# Shaping a minibinder against serine O-succinyltransferase

The target, serine O-succinyltransferase from Litchfieldella anticariensis: MPDARRFIELPGPVRMYRGGELPSVTIAYETWGELRGQGDNALLLFTGLSPSAHAASSMADPSPGWWEYMIGPGKPIDTERFFVIAINSLGSCFGSTGPASINPATGQPYRLDFPKLSVEDIVAAARGACRALGIDHVHTVAGASLGGMDALAYAVMYPGTYRDIISISAAAHATPFTIALRSIQREAVRADPAWAGGNYAPGEGPKDGMRVARQLGILTYRSAEEWLQRFDRERLEGSDDSANPFAMAFQVQSYMEANARKFADRFDANCYLYLSQAMDLFDMAEHGDGSLEAAVRRIDAKRALVAGVTTDWLFPLWQQRQVAELLEHAGVAVSYHELGSIQGHDAFLVDSERFAPMVAEFLAHSS

The starting design, a 73-residue minibinder: DEEVEEETFEYDGKTVTITKYTFDKDDLYDGLIPGDLDEDMIVYRLVAVDNDTGETVAEMLAKTRRDAVLKLN

Here is the predicted structure of the unmutated complex.
Amino acid sequence: MPDARRFIELPGPVRMYRGGELPSVTIAYETWGELRGQGDNALLLFTGLSPSAHAASSMADPSPGWWEYMIGPGKPIDTERFFVIAINSLGSCFGSTGPASINPATGQPYRLDFPKLSVEDIVAAARGACRALGIDHVHTVAGASLGGMDALAYAVMYPGTYRDIISISAAAHATPFTIALRSIQREAVRADPAWAGGNYAPGEGPKDGMRVARQLGILTYRSAEEWLQRFDRERLEGSDDSANPFAMAFQVQSYMEANARKFADRFDANCYLYLSQAMDLFDMAEHGDGSLEAAVRRIDAKRALVAGVTTDWLFPLWQQRQVAELLEHAGVAVSYHELGSIQGHDAFLVDSERFAPMVAEFLAHSS
Amino acid sequence: DEEVEEETFEYDGKTVTITKYTFDKDDLYDGLIPGDLDEDMIVYRLVAVDNDTGETVAEMLAKTRRDAVLKLN
């Protein structure tokens, strides 16, 4: 199989934001385009919770990436202009150090010996990777969802090291609603006996719990209107003939089960738990001594793109509006968008008609 | 998961390889991102190597074989 991932080892032990340290950190990343100068055209891209670094197809790996419409020659993030670096998050399981990685002190996976993870750790590791590549200043830090929280965290942590921000469908902190939802998802995983206190064997683990957690995620990533339009009451072929009163009957059930099973087969459960928890714990106000306004004042971006979606349950528009307003008060030139998609939180992945022109126009004006 | 078809030919002192990848729409996300693709995705990868120098002199991705070949010229 083609593989475009590159790997970089960060210098020395890495101290974690909420305590502990990692004796060594490897970061997996992918790149597109050509670097010019000392990072004058570098765009640092953070992912959401579940994607790998493979954000787009390349000569080294022609498979479509998770943001295929957005990144490439002549696309909104134009790789003829930008040198794009996409990072597999610290704590994830697609080449970067995480709970499933071998702990050099024991020769066994970290599992729950992995230190408490934060958004700040993901960001610091990505910064370290850029610096190891000789990039001290990036043109743009960008991301959506978790990645958009990462972009904001980067901006508050490292003033003077970027020019522009793109933060899509993200927020400055988790809400009680999303904390409650993610708590239920994590409980489904941890309650599965196959989780075994985090000590499951590689390639095994709490697959049933992971499937339930993922189904809840999939349900909340789209609007009720889209679910109705896409699936209505369509039945599975032959389902009316089953003697089992709880046999799967509807197309939407089949769709959710198939996608959840694929996720459970690919994503490590401990990594999922750690990344999910990191999102709950993120509160940008910590960088302003308890004041979000003070934290945002540390951001010295020239420009920012901030966008949200009217039907997003997880990151409601008031959160993007809050970020945009505070950035304007801090003197940042903000391009703020409220997009009317029925595709909810997933809109930045699937609603290219709304998102592509917005990003393209923003980056066209960032000379 | 993907289906791979490959052809190789000579053109203007170059060895040209065109690889057709067919990515099953149901496998693209592996459950990592919700799959909303209606059809399988096809990608053509073209690589041209100069026979005298052994260096790659053209490489591109395209959605059709025709588009890949047009960029060779």

The binder's strands lie against a target loop running from Ser57 to Trp66. Its first helix reaches a neighbouring area that includes the target's Ser50, Phe94, Arg214, Lys262 and Arg266. All structures and changes in binding described here are computed predictions, not laboratory observations.

## The helix and strands around the target's loop

G31V, a mutation in the binder's first helix, is predicted to leave binding about the same. Gly31 forms a backbone hydrogen bond to the target's Arg214, whereas valine rests against the target's Pro64 and Gly65. The binder shifts, and its Leu32 loses contact with the target's Phe94 along with its hydrogen bonds to Ser50 and Arg214. Gains and losses may cancel, and the starting design stays.

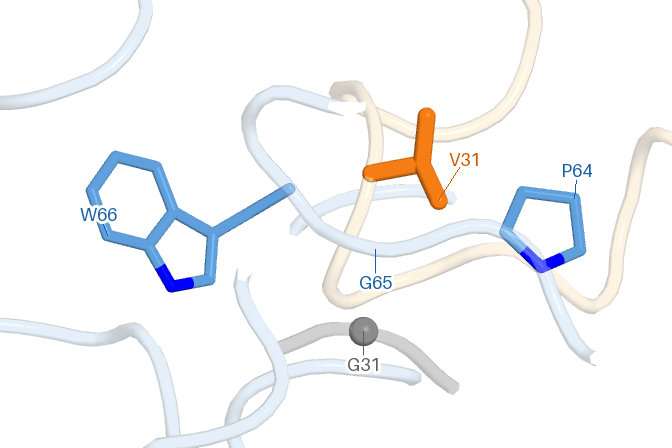
G31V near the target's Pro64, Gly65 and Trp66, with the old binder laid onto the new pose, the old side chain gray, the new one orange and target residues blue. These views use one predicted model apiece and draw its polar contacts as dashes; the description keeps to bonds found in a majority of the models.

F23Y, on the second strand, also makes little difference to predicted binding. Either ring lies against the target's Pro62, Ser63 and Pro64, and tyrosine adds a hydrogen bond to the Ser63 backbone. Such a bond may only repay the cost of taking a hydroxyl out of water. Phe23 is retained.

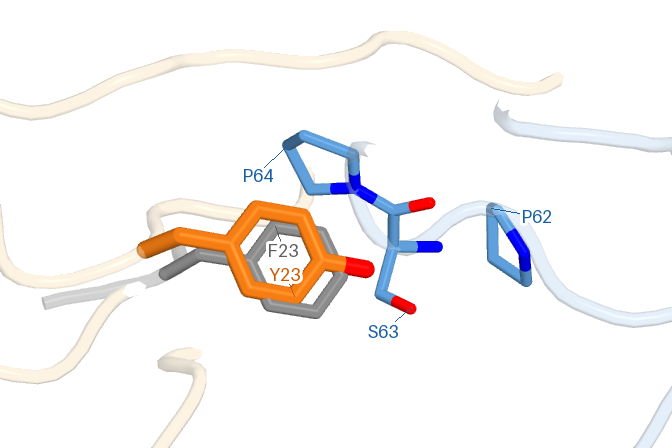
F23Y beside the target's Pro62, Ser63 and Pro64.

Together, R45M and L61W are predicted to impair binding severely. Beforehand, the binder's Arg45 touches the target's Met59 and hydrogen bonds to its backbone, while Leu61 fits against the target's Ser57, Ser58 and Met59. Afterwards, the binder cannot be placed reliably. Methionine cannot supply that side-chain hydrogen bond, and tryptophan may be too bulky, but this design cannot separate their effects. Both are dropped.

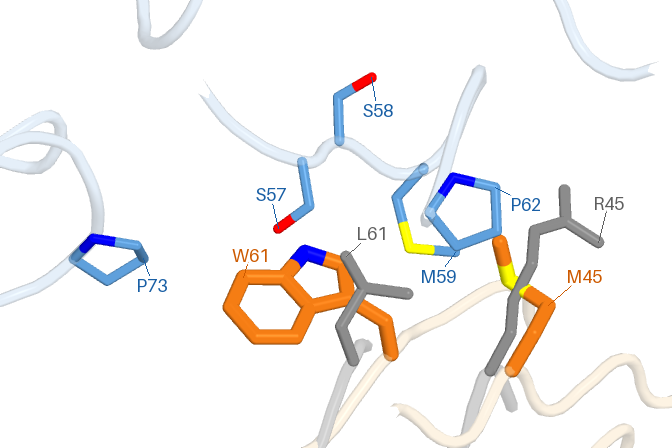
R45M and L61W with the target's Ser57, Ser58, Met59, Pro62 and Pro73.

R45Q alone is predicted to improve binding. Like arginine, glutamine lies against the target's Met59 and hydrogen bonds to its backbone, so the contacts do not explain the gain. Perhaps a shorter, neutral side chain does the same job at less cost in flexibility. This becomes the best design so far.

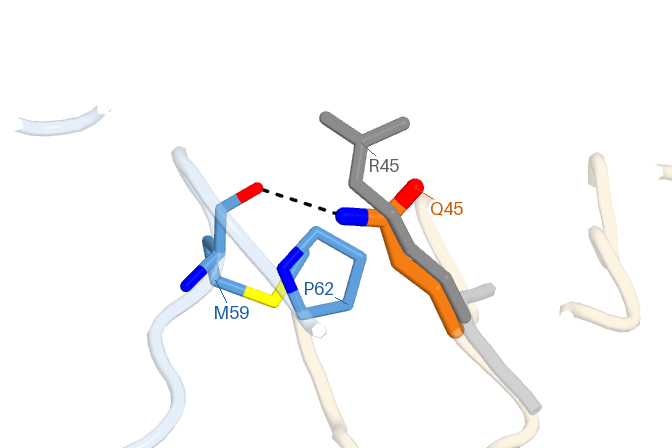
R45Q next to the target's Met59 and Pro62.

## The rim of the interface

With V47K, further along the third strand, predicted binding is essentially unchanged. Valine only grazes the target's Met59, and lysine finds no lasting partner, so there seems little to gain or lose. Val47 stays.

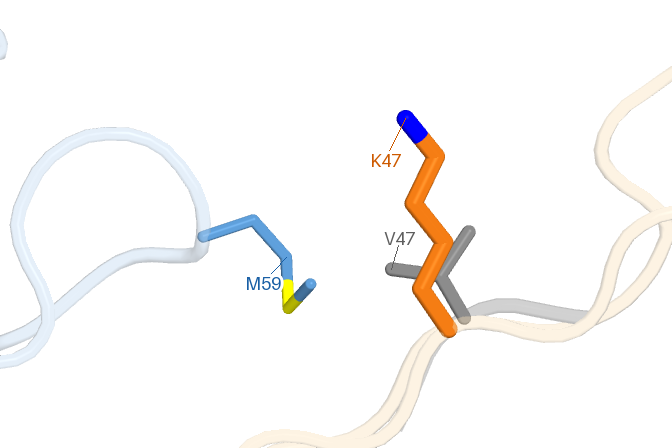
V47K near the target's Met59.

D1T, at the binder's amino terminus, is likewise predicted to be neutral. Neither aspartate nor threonine holds a stable contact with the target. Elsewhere, the binder's Leu32 picks up contact with the target's Phe267 without evident benefit, and the mutation is set aside.

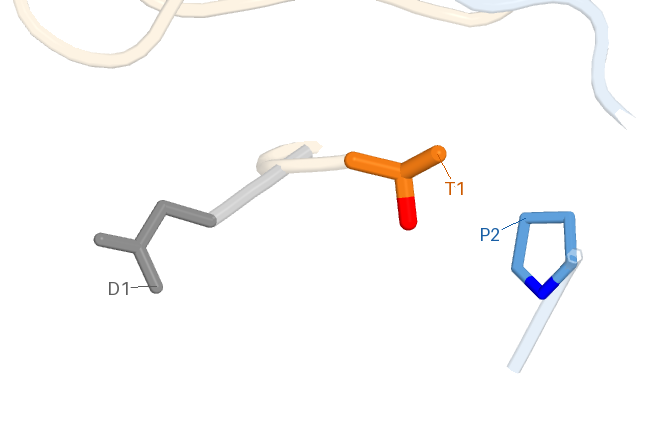
D1T near the target's Pro2, with the old binder laid onto the new pose.

## The first helix and the supporting strands

The helix mutation D30T has no clear effect on predicted binding. Aspartate forms a salt bridge with the target's Arg266, while threonine, in a shifted pose, simply rests against it. The charge pair therefore looks dispensable here, although Asp30 remains in the best design so far.

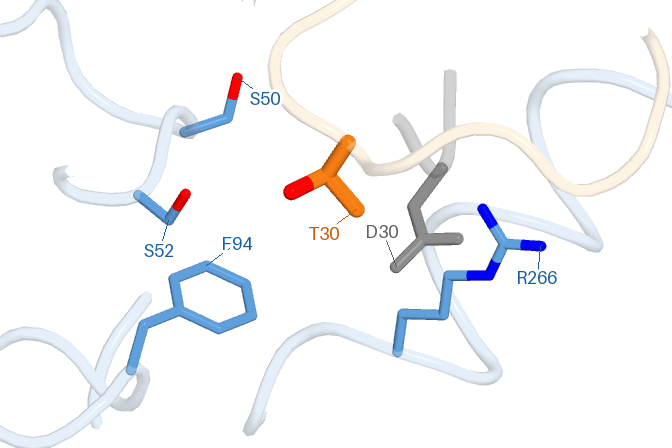
D30T among the target's Ser50, Ser52, Phe94 and Arg266.

Predicted binding also holds level with I33N. In the best design so far, Ile33 has no persistent target contact, whereas asparagine touches and hydrogen bonds to the target's Tyr255 and Asn259. The binder moves: backbone bonding to the target's Lys262 passes from its Asp26 to its Leu28 and Leu32, and its Asp30 stops packing against the target's Arg266. This looks like an exchange of comparable arrangements, and Ile33 is kept.

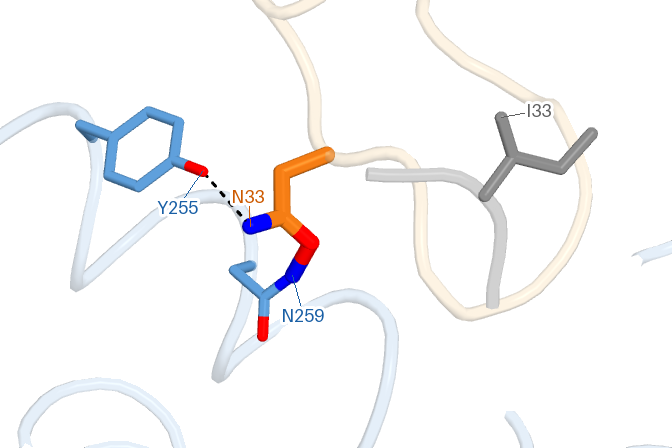
I33N with the target's Tyr255 and Asn259, the old binder overlaid on the new pose.

A design combining Y21M and Y29G is predicted to impair binding. On the second strand, methionine preserves Tyr21's contact with the target's Pro62. In the helix, Tyr29 had leaned on the target's Trp66, but glycine merely brushes Arg266, and the pose changes. Removing a large ring and placing flexible glycine in a helix are plausible costs, though Y21M may also contribute. Neither is carried forward.

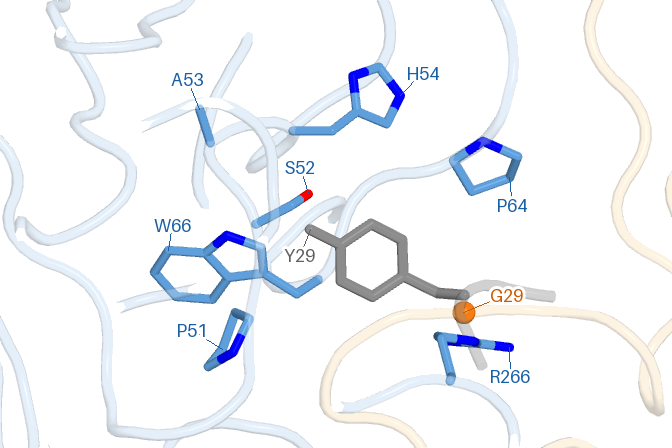
Y29G with nearby target residues, including Pro51, Pro64, Trp66 and Arg266.

Pairing E2V with G31V is predicted to improve binding. On the first strand, Glu2 only skims the target's Met1 and Pro2, while valine packs against Met1. In the helix, Val31 trades glycine's faint contact with the target's Arg214 for packing against Pro64. As the binder resettles, its Tyr29 meets the target's Phe94 and hydrogen bonds to the Ser50 backbone, and its Asp26 swaps a backbone hydrogen bond for a salt bridge with the target's Lys262.

Added nonpolar contact may explain the gain. G31V alone was neutral, but that design lacked Gln45, and E2V has not been tried alone, so the credit belongs to the pair. Both enter the best design so far.

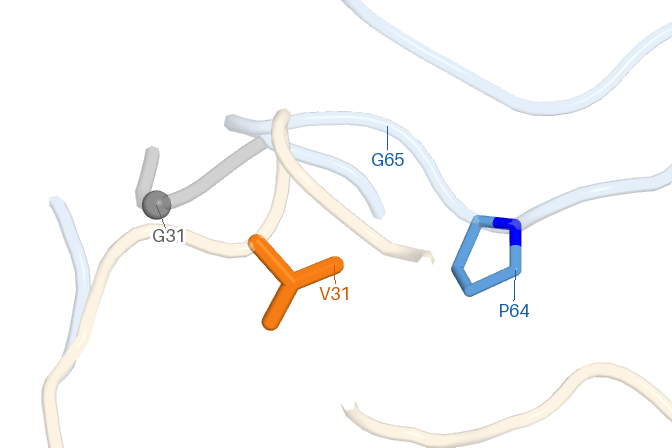
G31V beside the target's Pro64 and Gly65, with the old binder laid onto the new pose.

## The fourth strand

L61A is predicted to impair binding sharply. Leucine spans the target's Ser57, Ser58, Met59 and Pro62, whereas alanine makes no consistent contact. Its methyl group is presumably too short to reach the loop, which suggests that leucine's packing is an important support for the interface. Leu61 stays.

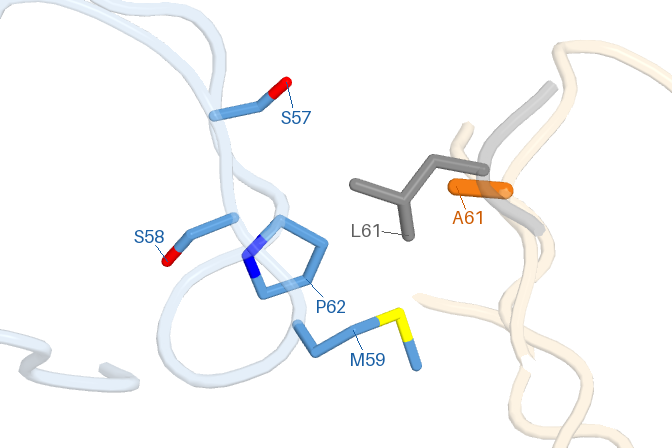
L61A facing the target's Ser57, Ser58, Met59 and Pro62.

## The first helix and third strand

P34W, in the helix, is predicted to improve binding. Proline hardly reaches the target's Tyr255. Tryptophan lies against the target's Leu349 and Val350 and hydrogen bonds to the Trp66 backbone, while its own backbone bonds to the target's Arg222. An indole offers both a broad nonpolar face and a hydrogen bond donor, which probably suits this mixed surface. The binder's Asp26 loses its salt bridge and its Met41 loosens from the target's Pro64, yet this is now the best design so far.

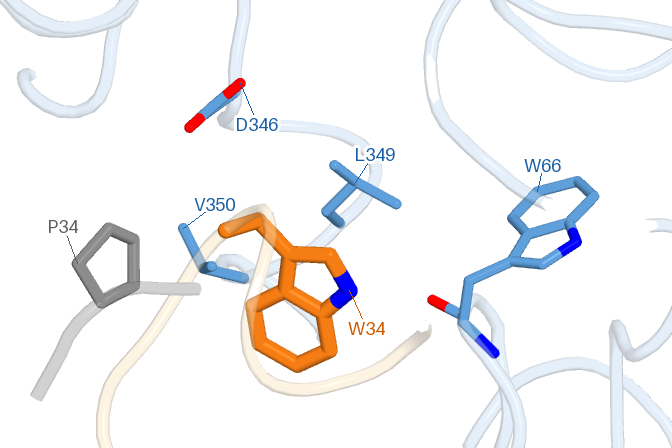
P34W among the target's Trp66, Asp346, Leu349 and Val350, the old binder overlaid on the new pose.

On the third strand, M41V is predicted to improve binding further. Methionine now makes only glancing contact with the target's Pro64, while valine sits against it. Compact, beta-branched side chains favor strands, and valine may present a steadier surface to the proline ring. The mutation is carried forward.

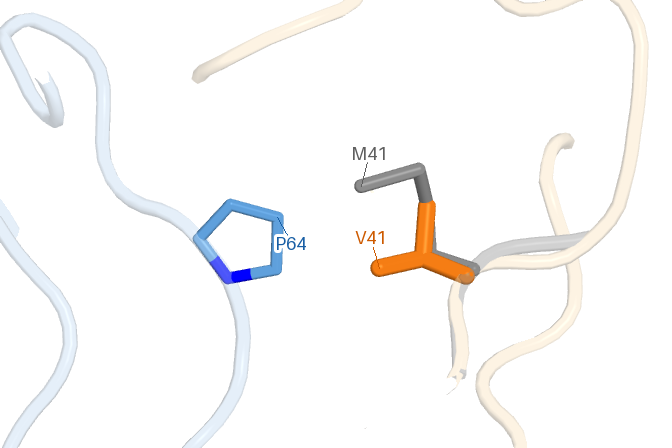
M41V next to the target's Pro64.

Back in the helix, Y29L is predicted to impair binding. Tyrosine contacts the target's Phe94 and Arg266 and hydrogen bonds to the Ser50 backbone, but leucine keeps only Arg266. The binder's Asp26 and Asp30 regain salt bridges to the target's Lys262 and Arg266, apparently without making up the loss. The ring, its hydroxyl or both seem to matter, consistent with the earlier design containing Y29G. Tyr29 is retained.

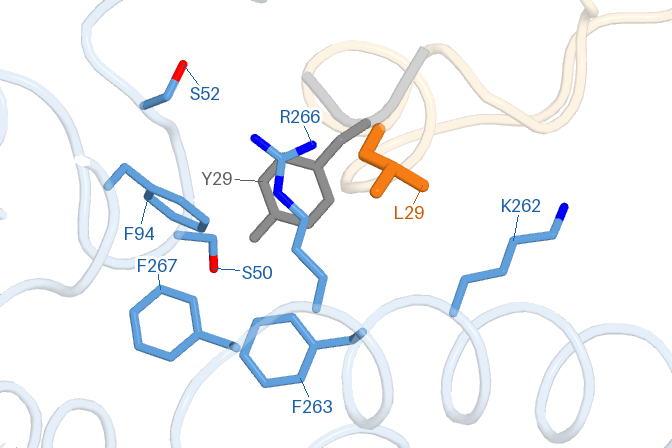
Y29L with surrounding target residues, including Ser50, Phe94, Lys262 and Arg266.

## The interface as a whole

The best design overall carries E2V, G31V, P34W, M41V and R45Q. It is predicted to bind far better than the start, and its interface is modelled with confidence.

Its sequence: DVEVEEETFEYDGKTVTITKYTFDKDDLYDVLIWGDLDEDVIVYQLVAVDNDTGETVAEMLAKTRRDAVLKLN

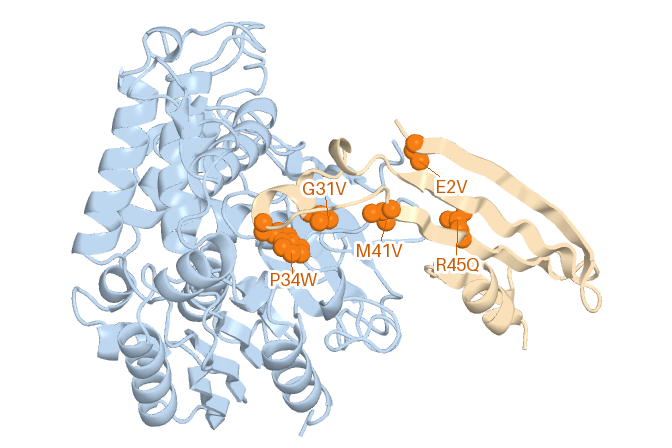
The whole final complex, with the target pale blue, the binder pale orange and side chains that differ from the start as orange spheres.

Along the target's Ser57 to Pro64 stretch, the predictions favor close, mostly nonpolar packing. On the binder, that means leucine at 61, valine at 41 and glutamine at 45, which bonds to the target's Met59 backbone. Phenylalanine and tyrosine serve about equally at 23, and valines at 2 and 31 are favored as a pair.

In the binder's helix, the predictions favor aromatic side chains that also hydrogen bond to target backbone: Tyr29 by the target's Ser50 and Phe94, and Trp34 by its Trp66, Leu349 and Val350.

They disfavor shrinking Leu61 to alanine, replacing Tyr29 with leucine, and the pairs R45M with L61W and Y21M with Y29G. Extra hydrogen bonds at binder positions 23 and 33, or altered charge at 1, 30 and 47, bring no predicted advantage in these designs.